The starting design is an antibody Fv directed at a MarR-family transcriptional regulator from Ktedonobacter. Its heavy-chain loops rest against the target's helices and a short connecting loop, which the light chain also touches.

Target: MTNRQQEILEALRSKRNWTTSTFAKHLGISVAAVSKMFSRLEGQGKIQRIIDPHDRRARVIRVIQE

Starting design: VH: QVQLVQSGAEVKKPGASVKVSCKASGYTFTHSVMNWVRQATGQGLEWMGGMVIIVDLAGYAQKFQGRVTMTTNTAISTAYMELSSLRSEDTAVYYCVRKPLRLFAKSDSDWSAPWGQGTLVTVSS VL: QSVLTQPPSASGTPGQRVTISCSGSSSNIGSYDVSWYQQLPGTAPKLLIYSNNKRPSGVPDRFSGSKSGTSASLAIGGLQSEDEADYYCAALDDNETLATVFGGGTRLTVL

Binder residues carry the prefix H: (heavy) or L: (light), target residues carry none, and numbering is sequential along each chain. CDR-H1 and CDR-H2 meet R4, E7 and I8, and CDR-H2 extends to A33, K36, M37 and R40. CDR-H3 hydrogen-bonds to the backbone of H26–G28, while the light chain covers I29–V31 and A33. All structures and outcomes here are model predictions, untested by experiment. Each design is compared with the parent, the best design so far.

## Design 1: H:L57M

H:L57 in CDR-H2 rests against A33 and K36. When H:L57M is introduced, predicted binding improves. Methionine keeps both contacts and adds M37 and R40, while the H:A58 backbone gains a hydrogen bond to K36. The longer, flexible side chain probably follows the helix surface better. This design becomes the parent.

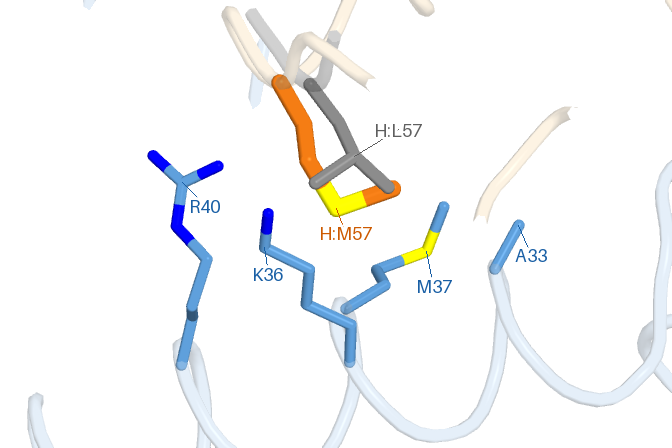
H:L57M beside A33, K36, M37 and R40, with the old side chain gray, the new one orange and target residues blue. Dashes in these pictures mark polar contacts in a single prediction; the text goes by what most predictions agree on, which may be fewer bonds.

## Design 2: H:H31E, H:V52W, H:R102E

H:H31 hydrogen-bonds to E7, H:V52 grazes I29 and M37, and H:R102 contacts K25, L27 and G28. With these changes, the modeled complex is destabilized, and the parent stays. H:W52 gains broad nonpolar contact, but H:E31 disengages, possibly repelled by E7. Hydrogen bonds to K25, K36 and R40 also disappear, so several changes could contribute.

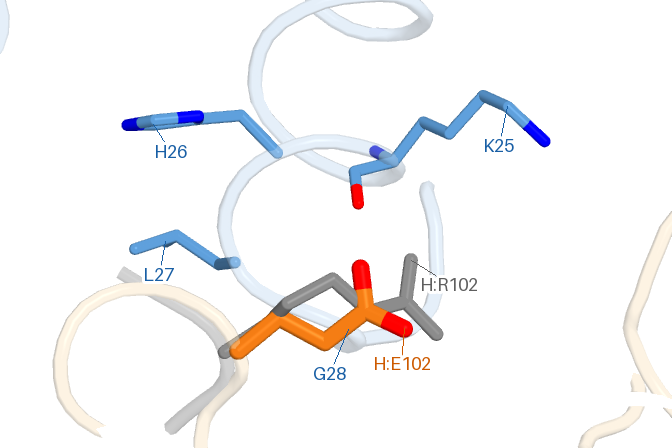
H:R102E beside K25, H26, L27 and G28.

## Design 3: H:T30V, L:Y32N, L:D93Y

H:T30 touches R4, L:Y32 lies against S30 and hydrogen-bonds to the V31 backbone, and L:D93 brushes S30. Predicted affinity after these changes is sharply reduced, and none is kept. No reliable pose emerges. Asparagine may be too short to replace the tyrosine, but its effect is not isolated.

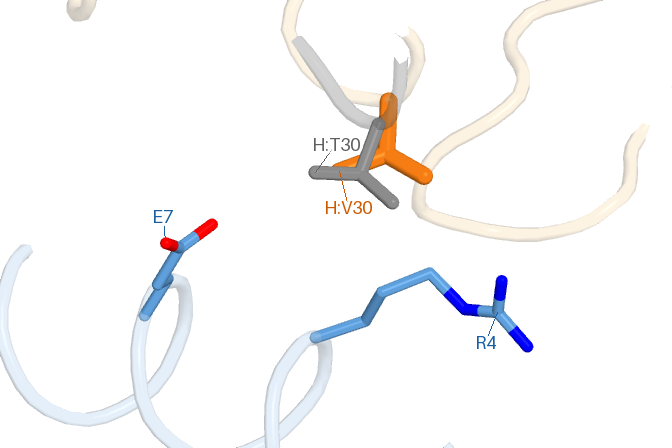
H:T30V beside R4 and E7.

## Design 4: H:D56G, H:M57F, H:R102K

The H:D56 backbone hydrogen-bonds to R40, H:M57 spans A33 to R40, and H:R102 contacts K25, L27 and G28. When the changes enter the parent, predicted binding declines steeply, and they are dropped. The binder's placement becomes uncertain. A flexible glycine next to a rigid ring might disturb CDR-H2.

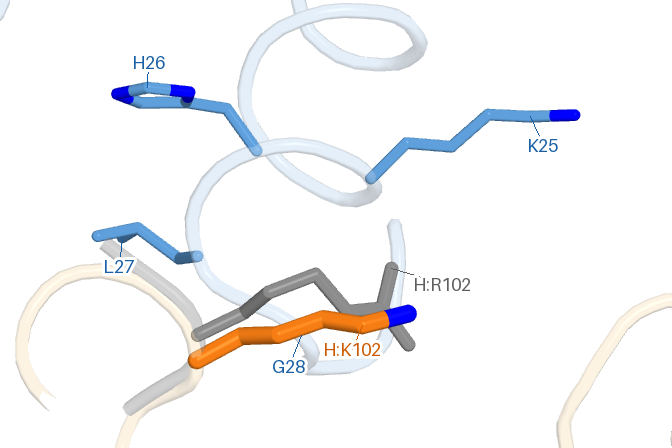
H:R102K beside K25, H26, L27 and G28.

## Design 5: L:D93L

L:D93 in CDR-L3 makes only marginal contact with S30. When L:D93L is modeled, the complex is strongly destabilized and has no dependable pose. The parent stays. So small a contact does not explain the loss; the aspartate may instead support the loop's shape.

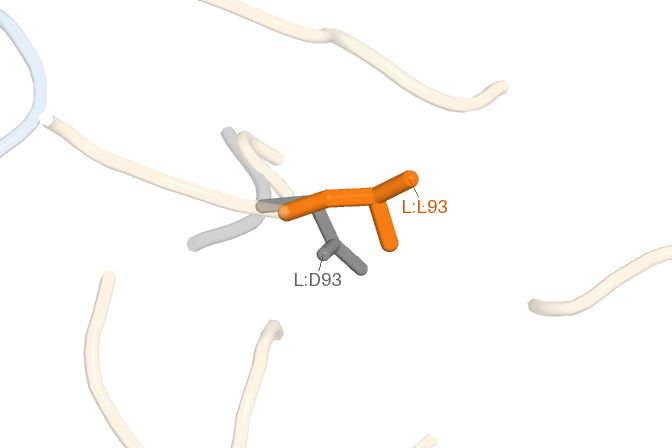
L:D93L overlaid on the parent's pose, with no target residue close enough to draw.

## Design 6: H:I54L, H:L103F, L:Y32N

H:I54 contacts R4, E7 and I8, H:L103 contacts A11, H26 and L27, and L:Y32 meets S30 and V31. Predicted affinity falls sharply, and the changes are discarded. The model cannot place the binder reliably. Three contact sites change together, leaving the cause open.

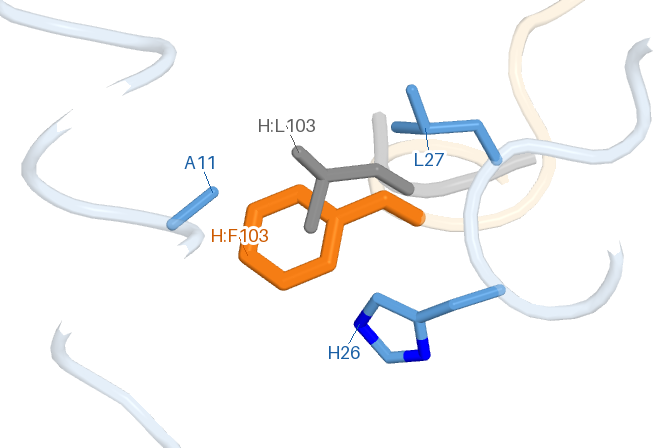
H:L103F beside A11, H26 and L27.

## Design 7: H:H31N, H:V52F, L:D94V

H:H31 hydrogen-bonds to E7, while H:V52 lightly touches I29 and M37, and L:D94 skims V31 and A32. On introducing the changes, predicted binding declines steeply, so the parent remains. The pose is unresolved. As in design 2, losing the histidine coincides with an aromatic at H:52, and either could matter.

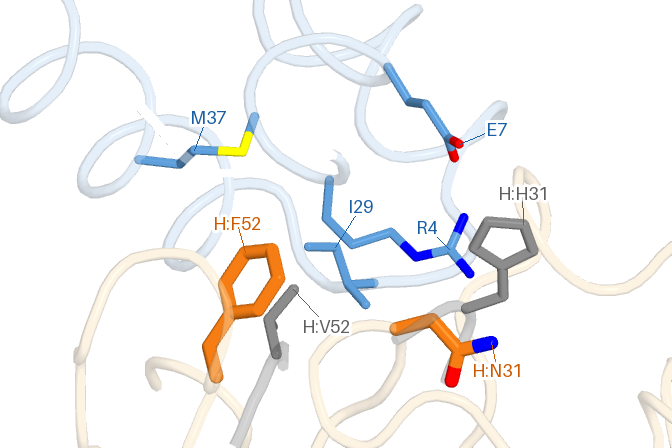
H:V52F and H:H31N beside R4, E7, I29 and M37.

## Design 8: H:T30W

H:T30 in CDR-H1 rests against R4. When H:T30W is modeled, the complex is stabilized. Tryptophan keeps that contact and hydrogen-bonds to E7, and framework residue H:T74 gains a hydrogen bond to R4. A broad ring suits arginine's flat charged group, which probably helps offset the lost H:I53–R4 bond and H:I54–E7 contact. This design becomes the parent.

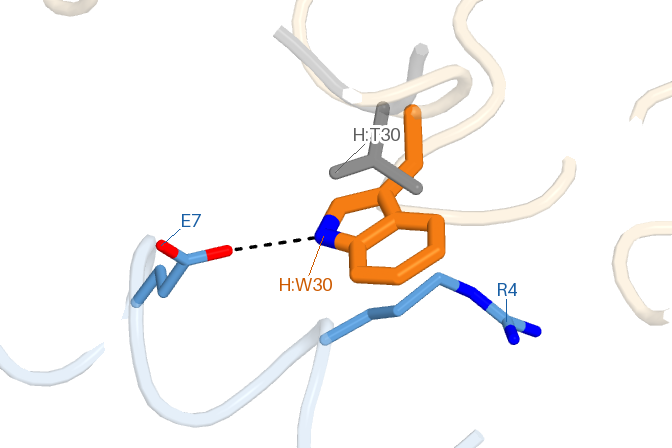
H:T30W beside R4 and E7.

## Design 9: H:R102K

H:R102 in CDR-H3 contacts H26 and L27 and hydrogen-bonds to the K25 and L27 backbones. Predicted affinity after H:R102K is essentially unchanged, and arginine is retained. Lysine loses the K25 bond but keeps the backbone pairing with L27, suggesting that the K25 bond is dispensable.

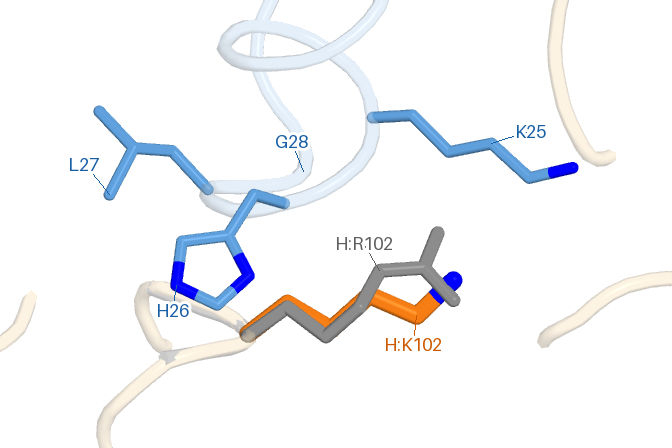
H:R102K beside K25, H26, L27 and G28.

## Design 10: L:L92F, L:D93T, L:E96R

L:L92 lies against I29, while L:D93 and L:E96 only brush S30. When these CDR-L3 changes are introduced, predicted binding declines steeply, and the parent stands. No pose is trustworthy. Replacing L:D93 may be enough to cause this, as design 5 suggests.

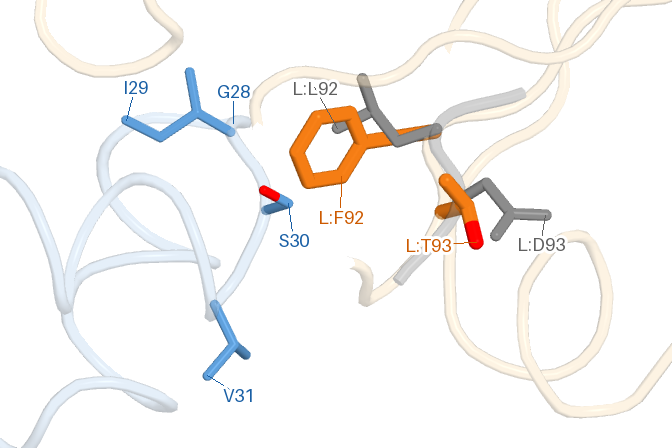
L:L92F and L:D93T overlaid on the parent's pose, near G28, I29, S30 and V31.

## Design 11: H:F104L

H:F104 in CDR-H3 lies against E7. With H:F104L, the modeled complex is strongly destabilized, and phenylalanine stays. Leucine scarcely reaches E7 and I8, and contacts of H:A58, H:T74 and H:R102 also disappear. The ring probably braces the wider interface.

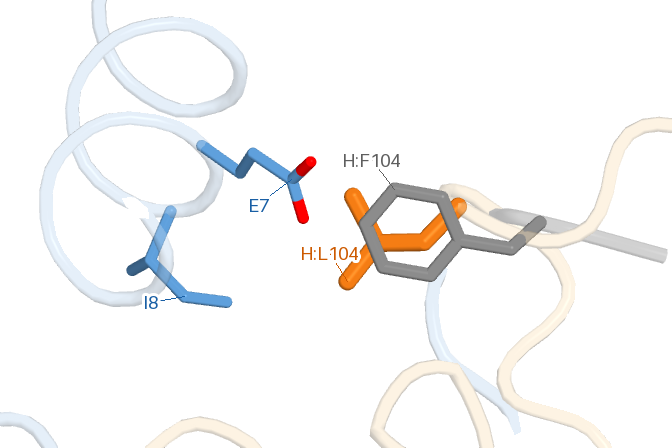
H:F104L beside E7 and I8.

## Design 12: H:V52L, H:L103G, L:L92I

H:V52 grazes I29 and M37, H:L103 contacts H26 and L27, and L:L92 touches I29. Predicted affinity improves, and all three changes carry forward. H:L52 settles against I29, L:I92 touches I29 and S30, and H:G103 preserves the backbone pairing with H26. H:F104 now reaches L27, perhaps using vacated space. The H:I53–R4 bond returns and the H:A58–K36 bond is lost. Better nonpolar packing is a plausible cause, though no change is isolated.

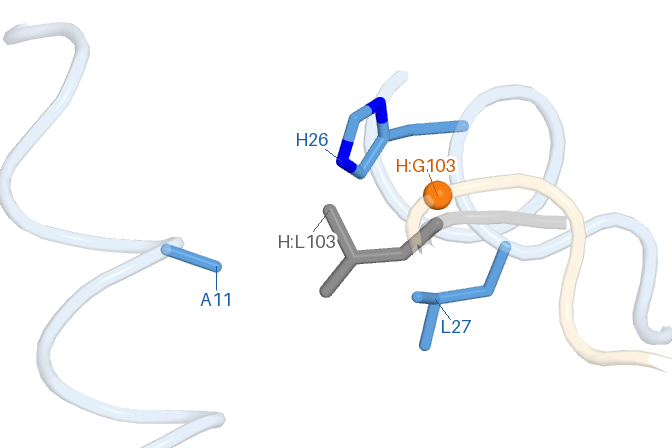
H:L103G beside A11, H26 and L27.

## Design 13: H:I53N, H:R102E, H:G103Q

These residues make backbone hydrogen bonds to R4, L27 and H26, respectively. When the changes are introduced, predicted binding declines, and the parent is kept. H:Q103 touches H26 but loses the backbone pairing. The H:L52–I29, H:F104–L27 and H:T74–R4 interactions also go, apparently outweighing a new H:D56–R4 salt bridge.

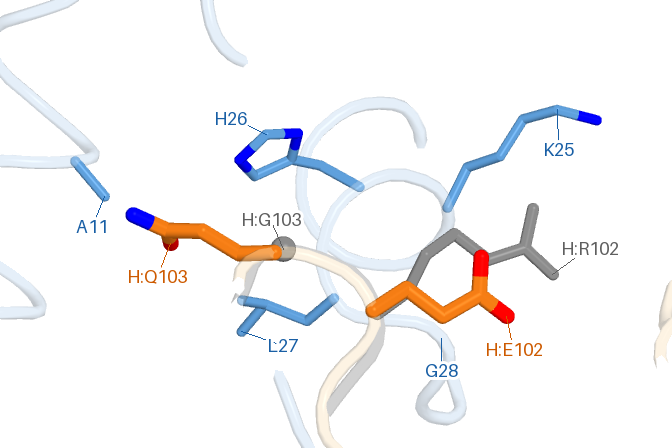
H:R102E and H:G103Q beside A11, K25, H26, L27 and G28.

## Design 14: H:L52Y

H:L52 in CDR-H2 rests against I29. When H:L52Y is modeled, the complex is destabilized, so leucine stays. Tyrosine adds contact with A33 and the H:A58–K36 bond returns, but L:T97 loses A33. The ring may crowd this site, consistent with the poorer designs containing tryptophan or phenylalanine here.

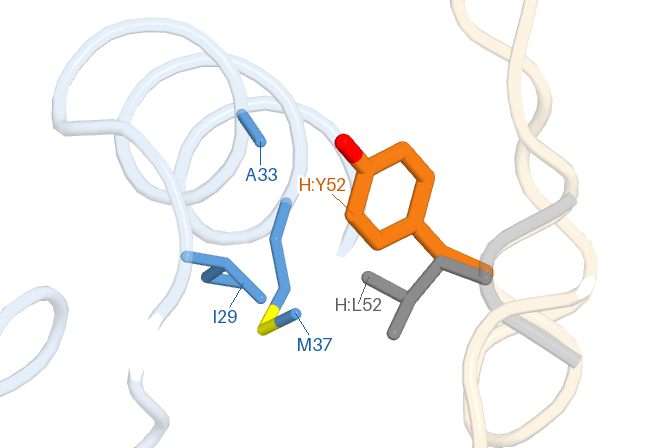
H:L52Y beside I29, A33 and M37.

## Design 15: H:I54S, L:Y32H, L:D94R

H:I54 contacts R4 and I8, L:Y32 engages S30 and V31, and L:D94 skims S30–A32. Predicted affinity is sharply reduced, and the changes are dropped. H:S54 loses R4, L:H32 loses the V31 bond, and H:L52 leaves I29. New backbone bonds from L:R94 to A32 and L:E96 to S30 apparently cannot compensate for the reduced packing.

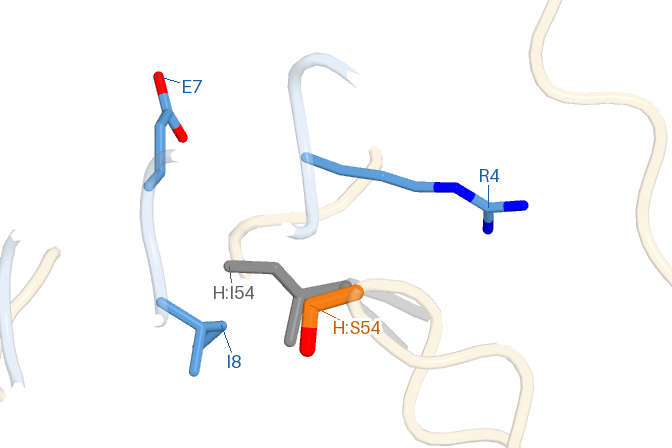
H:I54S beside R4, E7 and I8.

## Design 16: L:I92L

L:I92 contacts I29 and S30. When L:I92L is introduced, predicted binding holds steady, and isoleucine is retained. Leucine keeps only the I29 contact. Either isomer appears adequate, suggesting that the gain in design 12 comes mainly from its heavy-chain changes.

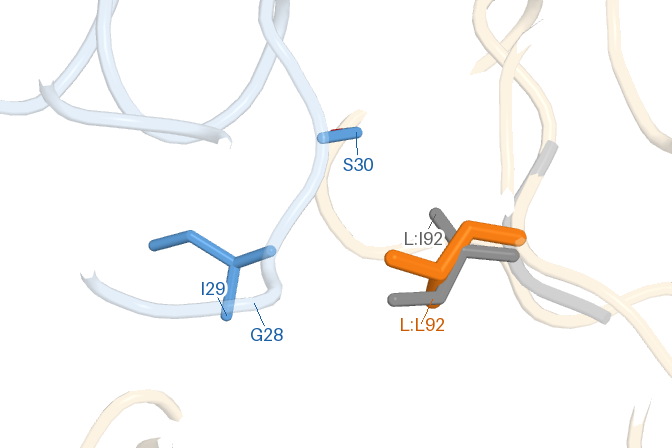
L:I92L beside G28, I29 and S30.

## What the target favors

The best design overall is design 12, carrying H:T30W, H:V52L, H:L57M, H:L103G and L:L92I. Its interface is confidently modeled, and its predicted binding is far better than the starting design's.

Final design: VH: QVQLVQSGAEVKKPGASVKVSCKASGYTFWHSVMNWVRQATGQGLEWMGGMLIIVDMAGYAQKFQGRVTMTTNTAISTAYMELSSLRSEDTAVYYCVRKPLRGFAKSDSDWSAPWGQGTLVTVSS VL: QSVLTQPPSASGTPGQRVTISCSGSSSNIGSYDVSWYQQLPGTAPKLLIYSNNKRPSGVPDRFSGSKSGTSASLAIGGLQSEDEADYYCAAIDDNETLATVFGGGTRLTVL

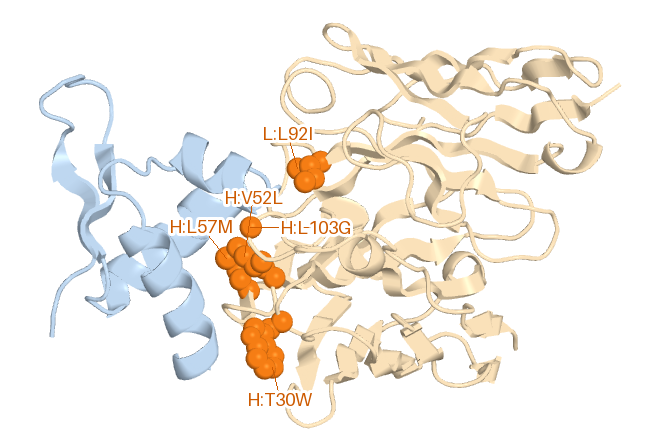
The final complex, with the target pale blue, the binder pale orange and side chains that differ from the start as orange spheres.

The predictions favor large aromatics near R4 and E7, namely tryptophan at H:30 and phenylalanine at H:104, and a flexible methionine at H:57 along the A33–R40 helix. Around I29 they favor medium aliphatic side chains: leucine at H:52 and leucine or isoleucine at L:92. H26 and L27 are engaged through backbone pairing, with arginine or lysine acceptable at H:102 and glycine at H:103.

They disfavor aromatics at H:52, leucine at H:104 and replacement of L:D93, despite its slight contact. H:H31, H:I54 and L:Y32 also seem worth preserving, and glutamate at H:102 worth avoiding, although that evidence comes only from combined changes.